# Reading the interface between a minibinder and ribosomal protein bL21

The target is the bacterial large ribosomal subunit protein bL21: MYAVVKVAGVQVRVQEGDRVQVPRLPAEPGSQVQLSDVLLVSNQGQASIGSPTVAGASVEARVSSHGLRDKVIVFKMKRRKNYRRKRGHRQPFTELEIQKIVM

The starting design is a helical minibinder of 75 residues: SNEAILRRAYGVFLRNALEEDPDAPEAAVEEARDLLREIMRDVLGLEGKIEEIMDSFPYTEDNMEEVLAEAEAQQ

Folding the sequences together gives this model.
């Protein structure tokens, strides 16, 4: 079973038991958060695809910690000015422990 | 089938990436393609078929509007 959720503008693939890093959230370490912007949920080949979100689906996670990281961009530096935003500064992040995917 | 589900999922991922940065369609395609590869490899166990599946539908900037229209038709 897996889901793709949108968290703070980032699409993240999650499975129960995963630890994922997302853009910094205001919640305290140790608190529970519910991620309601579920774009896709799949269980054993049965998938619900959002339009744009899957109604009734959510992901329960616990905030593990906060931190700062260097932003790593693997996108090609072509003719796009938007790439300059990736050169800003260290990115605040929140580590989430994925506890349950609710369908 | 997994392929049909992944094609529809690509449309959703592409749309969301474009909504975040409408001026970066190549980046949106790359993000959506990378999400599909991760799901195929890490979740569905389709490592040997990833490129075959990606080639069966051209996930490129050139046909982006067709892909989005298909995803919307599925609602």

Every structure and outcome here comes from a model's prediction, with no experiment behind it.

The site lies mostly on the target's β-strands, where Y2, V4, L39, L40, A47 and I49 offer nonpolar surface alongside the polar K6, Q11 and R13. The binder meets it mainly with helices 1 and 2. Each variant is compared with the template, meaning the best design so far, and its edits carry forward only if it does better.

## The charged contacts and helix 1

Checked in silico, D23W with E26Q looks like a downgrade. In the template, the binder's loop residue D23 has no lasting partner, while E26 in helix 2 forms a salt bridge with target K78. The variant cannot be placed reliably on the target. Removing the bridging charge may be the cause, or adding a bulky ring to the loop. Neither edit is kept.

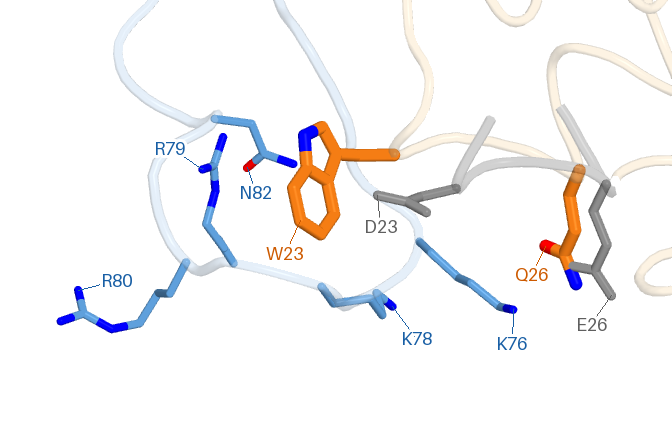
Binder edits D23W and E26Q near target K76, K78 and R79, with old side chains gray, new ones orange and target residues blue. Throughout, dashed lines are the polar contacts of just the one model drawn; a bond that most other predictions lack is treated as absent in the text.

With V12L and D42G, predicted binding improves. Binder V12 in helix 1 rests against target I49, whereas the longer leucine reaches target L39, G50 and P52. In helix 2, glycine gives up the salt bridge from binder D42 to target R13 and finds no steady contact in exchange. Elsewhere, binder F13 gains target L39, and backbone hydrogen bonds link binder E38 to target R13 and binder I39 to target Y2, although binder E20 loses its bridge to target K6. Better nonpolar packing and the new hydrogen bonds may outweigh the lost charge pairs. This variant becomes the template.

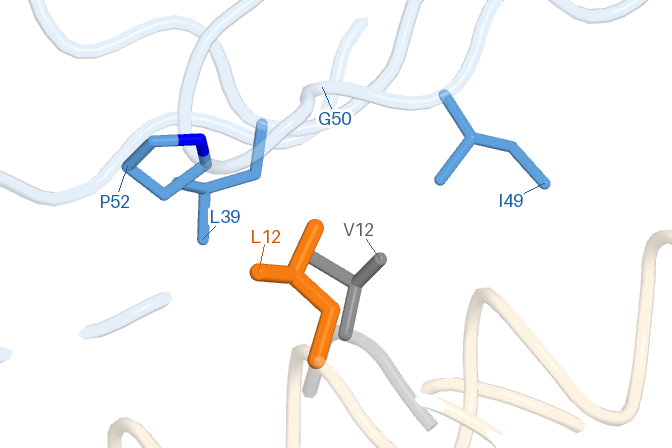
Binder edit V12L with target L39, I49, G50 and P52.

## Around target Q11 and R13

Together, L35F and E38D are predicted to make the design bind worse. Both sit in helix 2. Binder L35 touches target Q11, and phenylalanine adds target V4 and R13. Aspartate at binder position 38 trades a backbone hydrogen bond with target R13 for one with target Y2, and forms a salt bridge with that arginine. However, the binder shifts, and its I39 no longer lies against target Y2. New contacts do not guarantee a better fit, and the template stays.

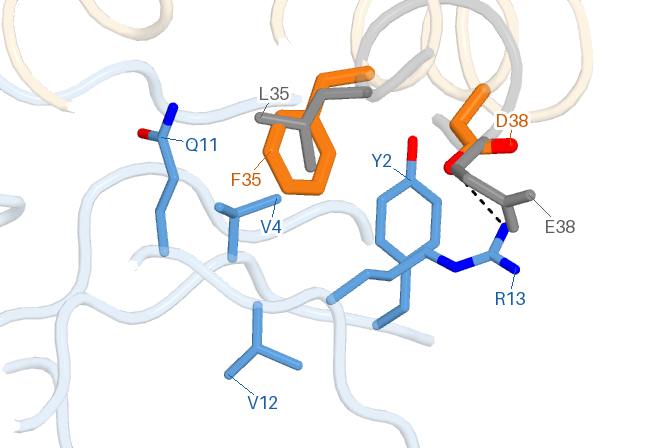
Binder edits L35F and E38D with target Y2, V4, Q11 and R13.

In the model, R15I with N16Y looks like a large downgrade. On the template's helix 1, R15 only grazes target P52, but N16 hydrogen-bonds to target K6 and leans on target Q11. The variant has no dependable binding position. Tyrosine may be too large for a place that suits a small amide, though the loss of arginine could also matter. Both edits are dropped.

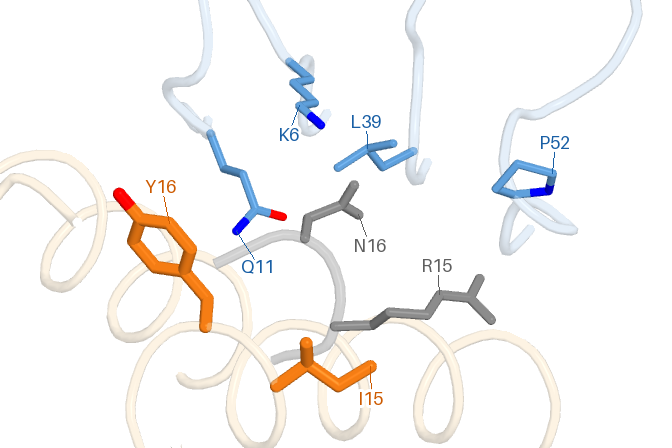
Binder edits R15I and N16Y, laid onto the template's pose, with target K6, Q11, L39 and P52.

As for D23G with G45S, computed binding suffers, so the template holds. Neither binder loop position has a steady target contact before or after, yet the backbone hydrogen bond between binder E38 and target R13 disappears. Adding one glycine and removing another could alter how the loops position the helices, but direct contacts do not explain the result.

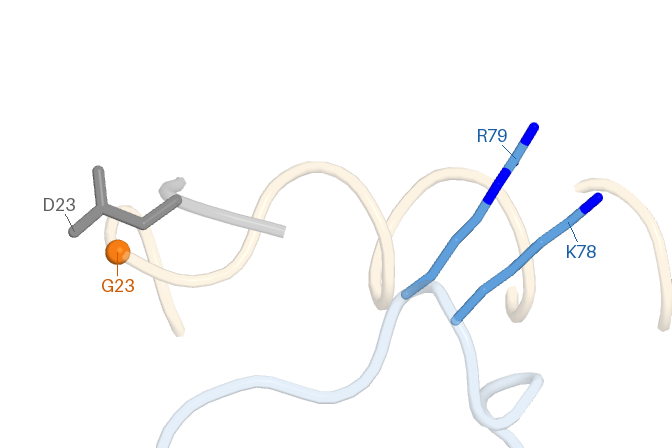
Binder edit D23G near target K78 and R79.

The pair L35H and E38I is expected to make the design bind far worse. In the template, L35 meets target Q11 and E38 engages target R13; the variant's placement is uncertain. Histidine brings polarity near target V4, and isoleucine removes an acid beside a positive charge. Either could be a poor match, and neither is kept.

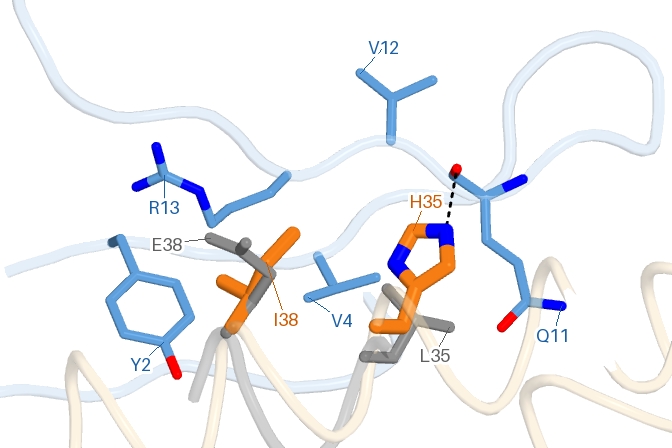
Binder edits L35H and E38I with target Y2, V4, Q11 and R13.

Checked computationally, F13W with E20T looks like a major step down. Binder F13 nestles against target V4, Q11 and L39, with a backbone hydrogen bond to that glutamine, while binder E20 touches target G9. The model finds no convincing arrangement for the variant. The larger indole may overfill the phenylalanine's space, or threonine may fall short of the target loop. The template is unchanged.

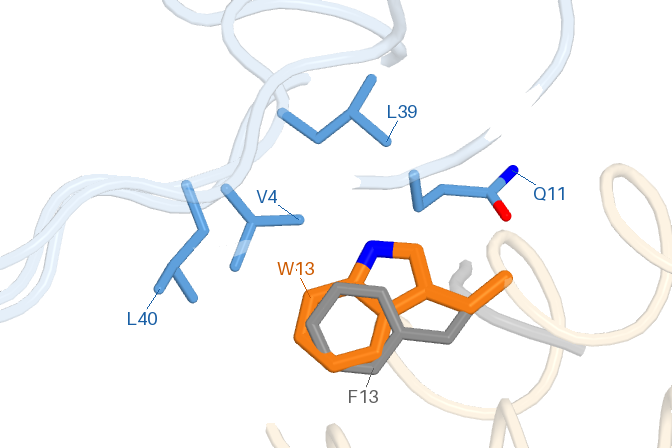
Binder edit F13W with target V4, Q11, L39 and L40.

## Helix 2 against the strands

On the matter of L35F with I39F, predicted binding improves. Binder position 35 extends from target Q11 alone to target V4, Q11 and V12. Binder position 39 moves its side chain from target Y2 and L40 to target L40, A47 and I49, keeping its backbone hydrogen bond to the tyrosine. The binder shifts, bringing its F13 onto target L40 and its E20 onto target V10. The rings plausibly cover the nonpolar strand surface more fully. L35F also appears in the unsuccessful pairing with E38D, so the accompanying edit matters. Both phenylalanines enter the template.

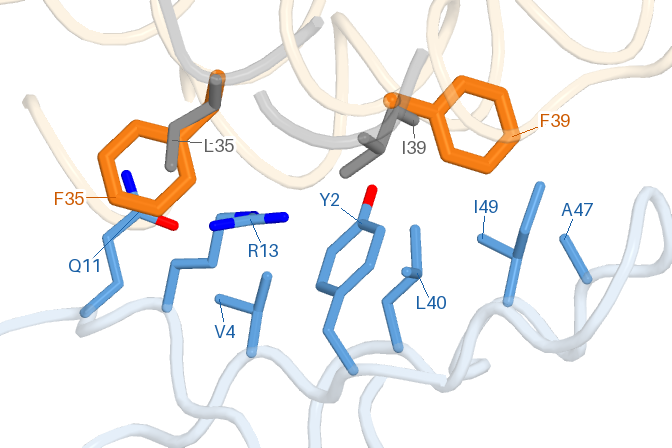
Binder edits L35F and I39F with target Y2, V4, Q11, L40, A47 and I49.

By the model's estimate, D23G with F35A makes the design bind far worse. Binder D23 has no regular partner, whereas F35 spans target V4, Q11 and V12. No reliable complex emerges for the variant. Alanine probably leaves a gap where the ring sits, although a looser loop could contribute. Both edits are discarded.

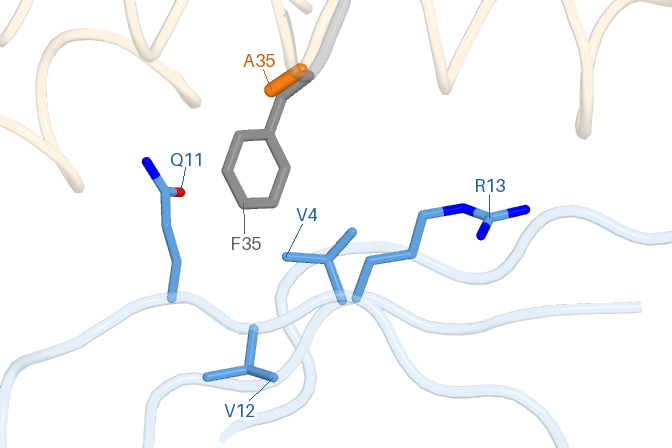
Binder edit F35A, laid onto the template's pose, with target V4, Q11, V12 and R13.

In silico, R8Q with F35Y looks like a wash. Glutamine at binder position 8, in helix 1, still touches target I49 but loses arginine's hydrogen bonds to that residue's backbone and to target S51. Binder Y35 keeps target V4 and Q11, loses target V12 and hydrogen-bonds to the backbone of target Q11. Each edit may be tolerated, or their effects may cancel. The template retains R8 and F35.

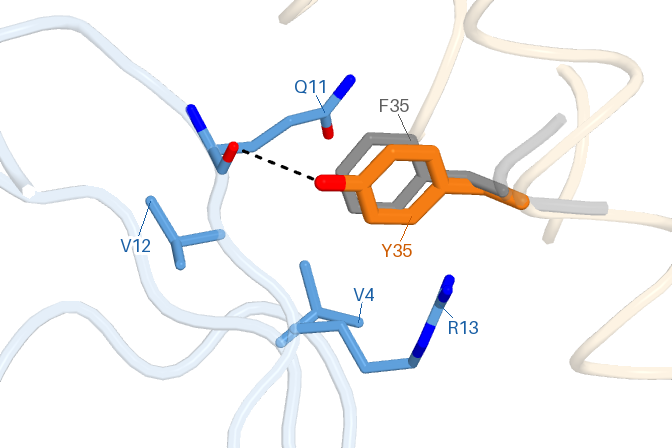
Binder edit F35Y with target V4, Q11, V12 and R13.

With L6A and F35L, modelled binding suffers. Binder position 6 makes no consistent target contact in either form. Returning to leucine at binder position 35 keeps target Q11 but gives up target V4 and V12. This suggests that the ring's breadth is useful, though L6A might also affect the binder's own fold. Neither edit carries forward.

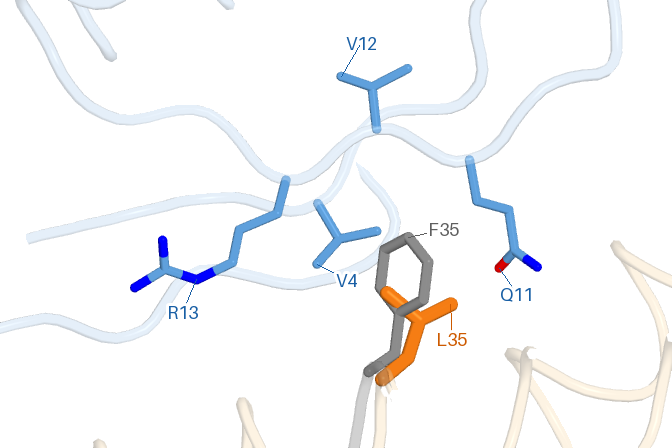
Binder edit F35L with target V4, Q11, V12 and R13.

The combination of D21P and F39Y is predicted to weaken binding greatly. Binder D21 is a loop residue without a steady partner, while F39 lies among target L40, A47 and I49. The variant's position is unresolved. A hydroxyl is costly to bury among nonpolar groups, and proline restricts the backbone, so either edit could be responsible. The template stands.

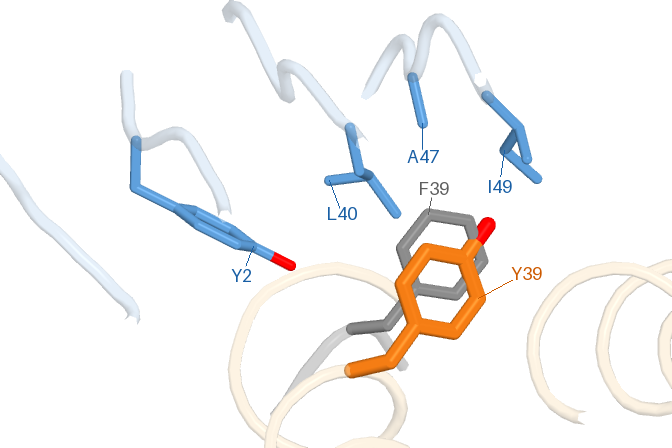
Binder edit F39Y with target Y2, L40, A47 and I49.

## Binder position 12 and the periphery

Checked in the model, L12S with E20I looks like a steep downgrade. In the template, L12 sits against target L39 and P52, and E20 against target V10. The variant yields no trustworthy contacts to compare. Small, polar serine probably cannot replace leucine on this nonpolar patch, though the isoleucine may share the blame. Both are set aside.

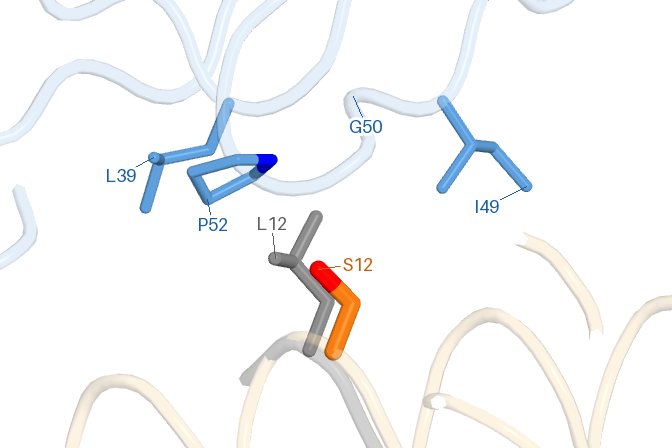
Binder edit L12S with target L39, I49, G50 and P52.

As for E30L with F57N, predicted binding improves. Binder position 30 is in helix 2 and position 57 is in a loop, and neither holds a target contact before or after. The contacts do not explain the gain, which might arise within the binder's own structure. Both edits join the template.

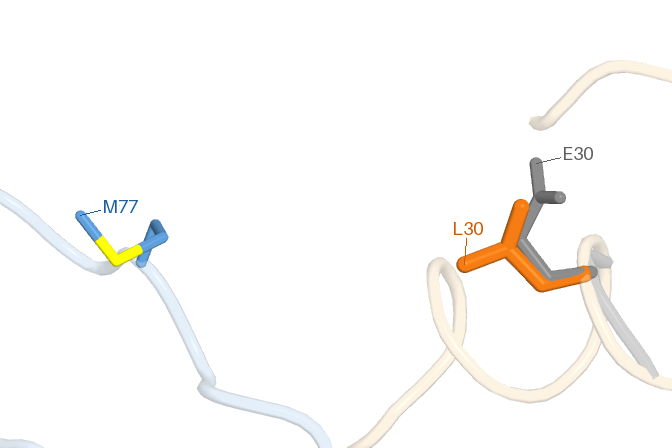
Binder edit E30L near target M77.

Together, L12Q and D21E are expected to make the design bind far worse. Binder position 12 exchanges its packing against target L39 for a hydrogen bond to the backbone of target G50, and binder N16 also loses target L39. Binder position 21, previously unengaged, gains a salt bridge with target K71. The new polar links apparently fail to repay the lost nonpolar contact, and the template stays.

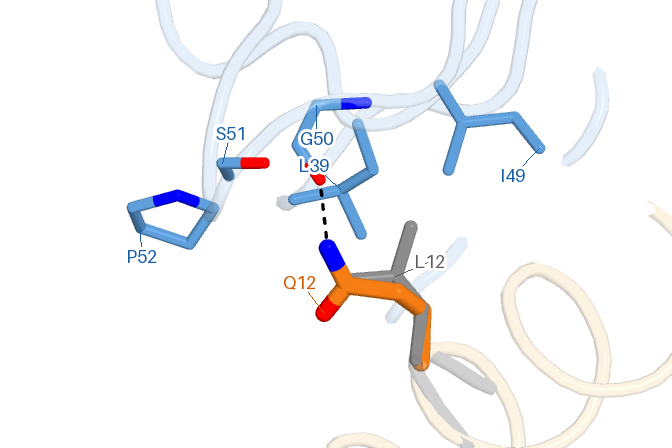
Binder edit L12Q with target L39, G50, S51 and P52.

## Helix 2 beside target Y2

In the calculation, R8I with G42Y looks like a large downgrade. Binder R8 hydrogen-bonds to target I49 and S51, and in the current template G42 forms a backbone-to-backbone hydrogen bond with target G45. The variant cannot be positioned with confidence. Isoleucine lacks arginine's side-chain donors, and tyrosine may obstruct the close approach that glycine allows. Neither is adopted.

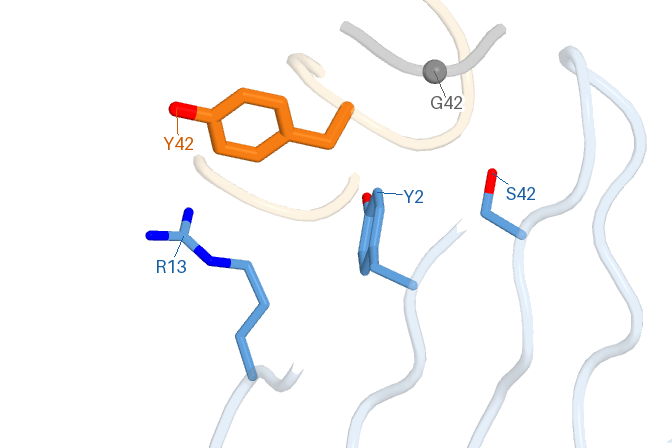
Binder edit G42Y with target Y2, R13 and S42.

With G42D and E72A, computed binding suffers. The restored binder D42 touches target Y2, but the backbone bond to target G45 is lost, as is the one between binder F39 and target Y2. Binder position 72, in helix 4, has no steady target contact either way. A side chain at binder position 42 seems to hinder backbone pairing, although E72A is not ruled out. The template remains.

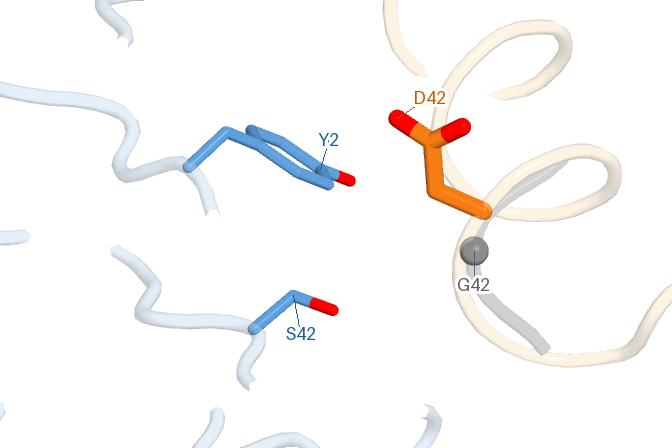
Binder edit G42D with target Y2 and S42.

## The whole interface

The best design carries V12L, E30L, L35F, I39F, D42G and F57N. It is predicted to bind far better than the starting design, and its interface is modelled with confidence.

Its sequence is: SNEAILRRAYGLFLRNALEEDPDAPEAAVLEARDFLREFMRGVLGLEGKIEEIMDSNPYTEDNMEEVLAEAEAQQ

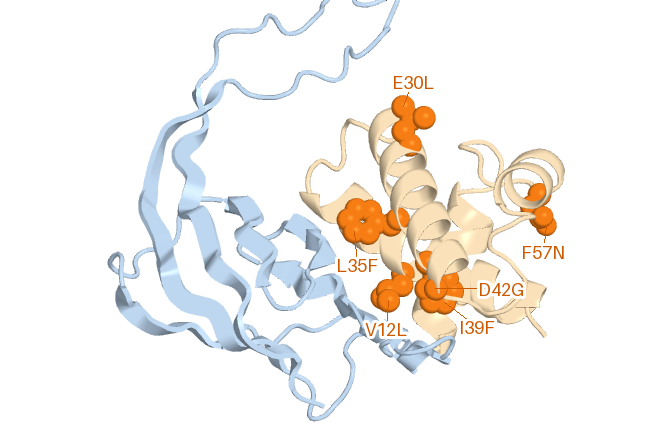
The final complex, with the target pale blue, the binder pale orange and side chains that differ from the start as orange spheres.

The predictions favor a nonpolar core laid across the target's strands. From helix 1, binder L12 covers target L39, and binder F13 covers target V4 and L40. From helix 2, an aromatic ring at position 35 spans target V4 and Q11, and binder F39 meets target L40, A47 and I49. Tyrosine appears acceptable at binder position 35, where it finds a hydrogen bond, but looks risky at position 39.

Around that core, the favored binder has G42 for a close backbone approach, N16 and E19 facing target K6, E20 and E31 bonding to target Q11, and E38 beside target R13. Its position 8 reaches target I49 with arginine, and glutamine may also serve.

Because the edits come in pairs, these preferences remain inferences. The predictions argue against polar residues at binder position 12, alanine or histidine at 35, and extra bulk at 13, 16 or 42. They also discourage giving up nonpolar packing for an added salt bridge or hydrogen bond.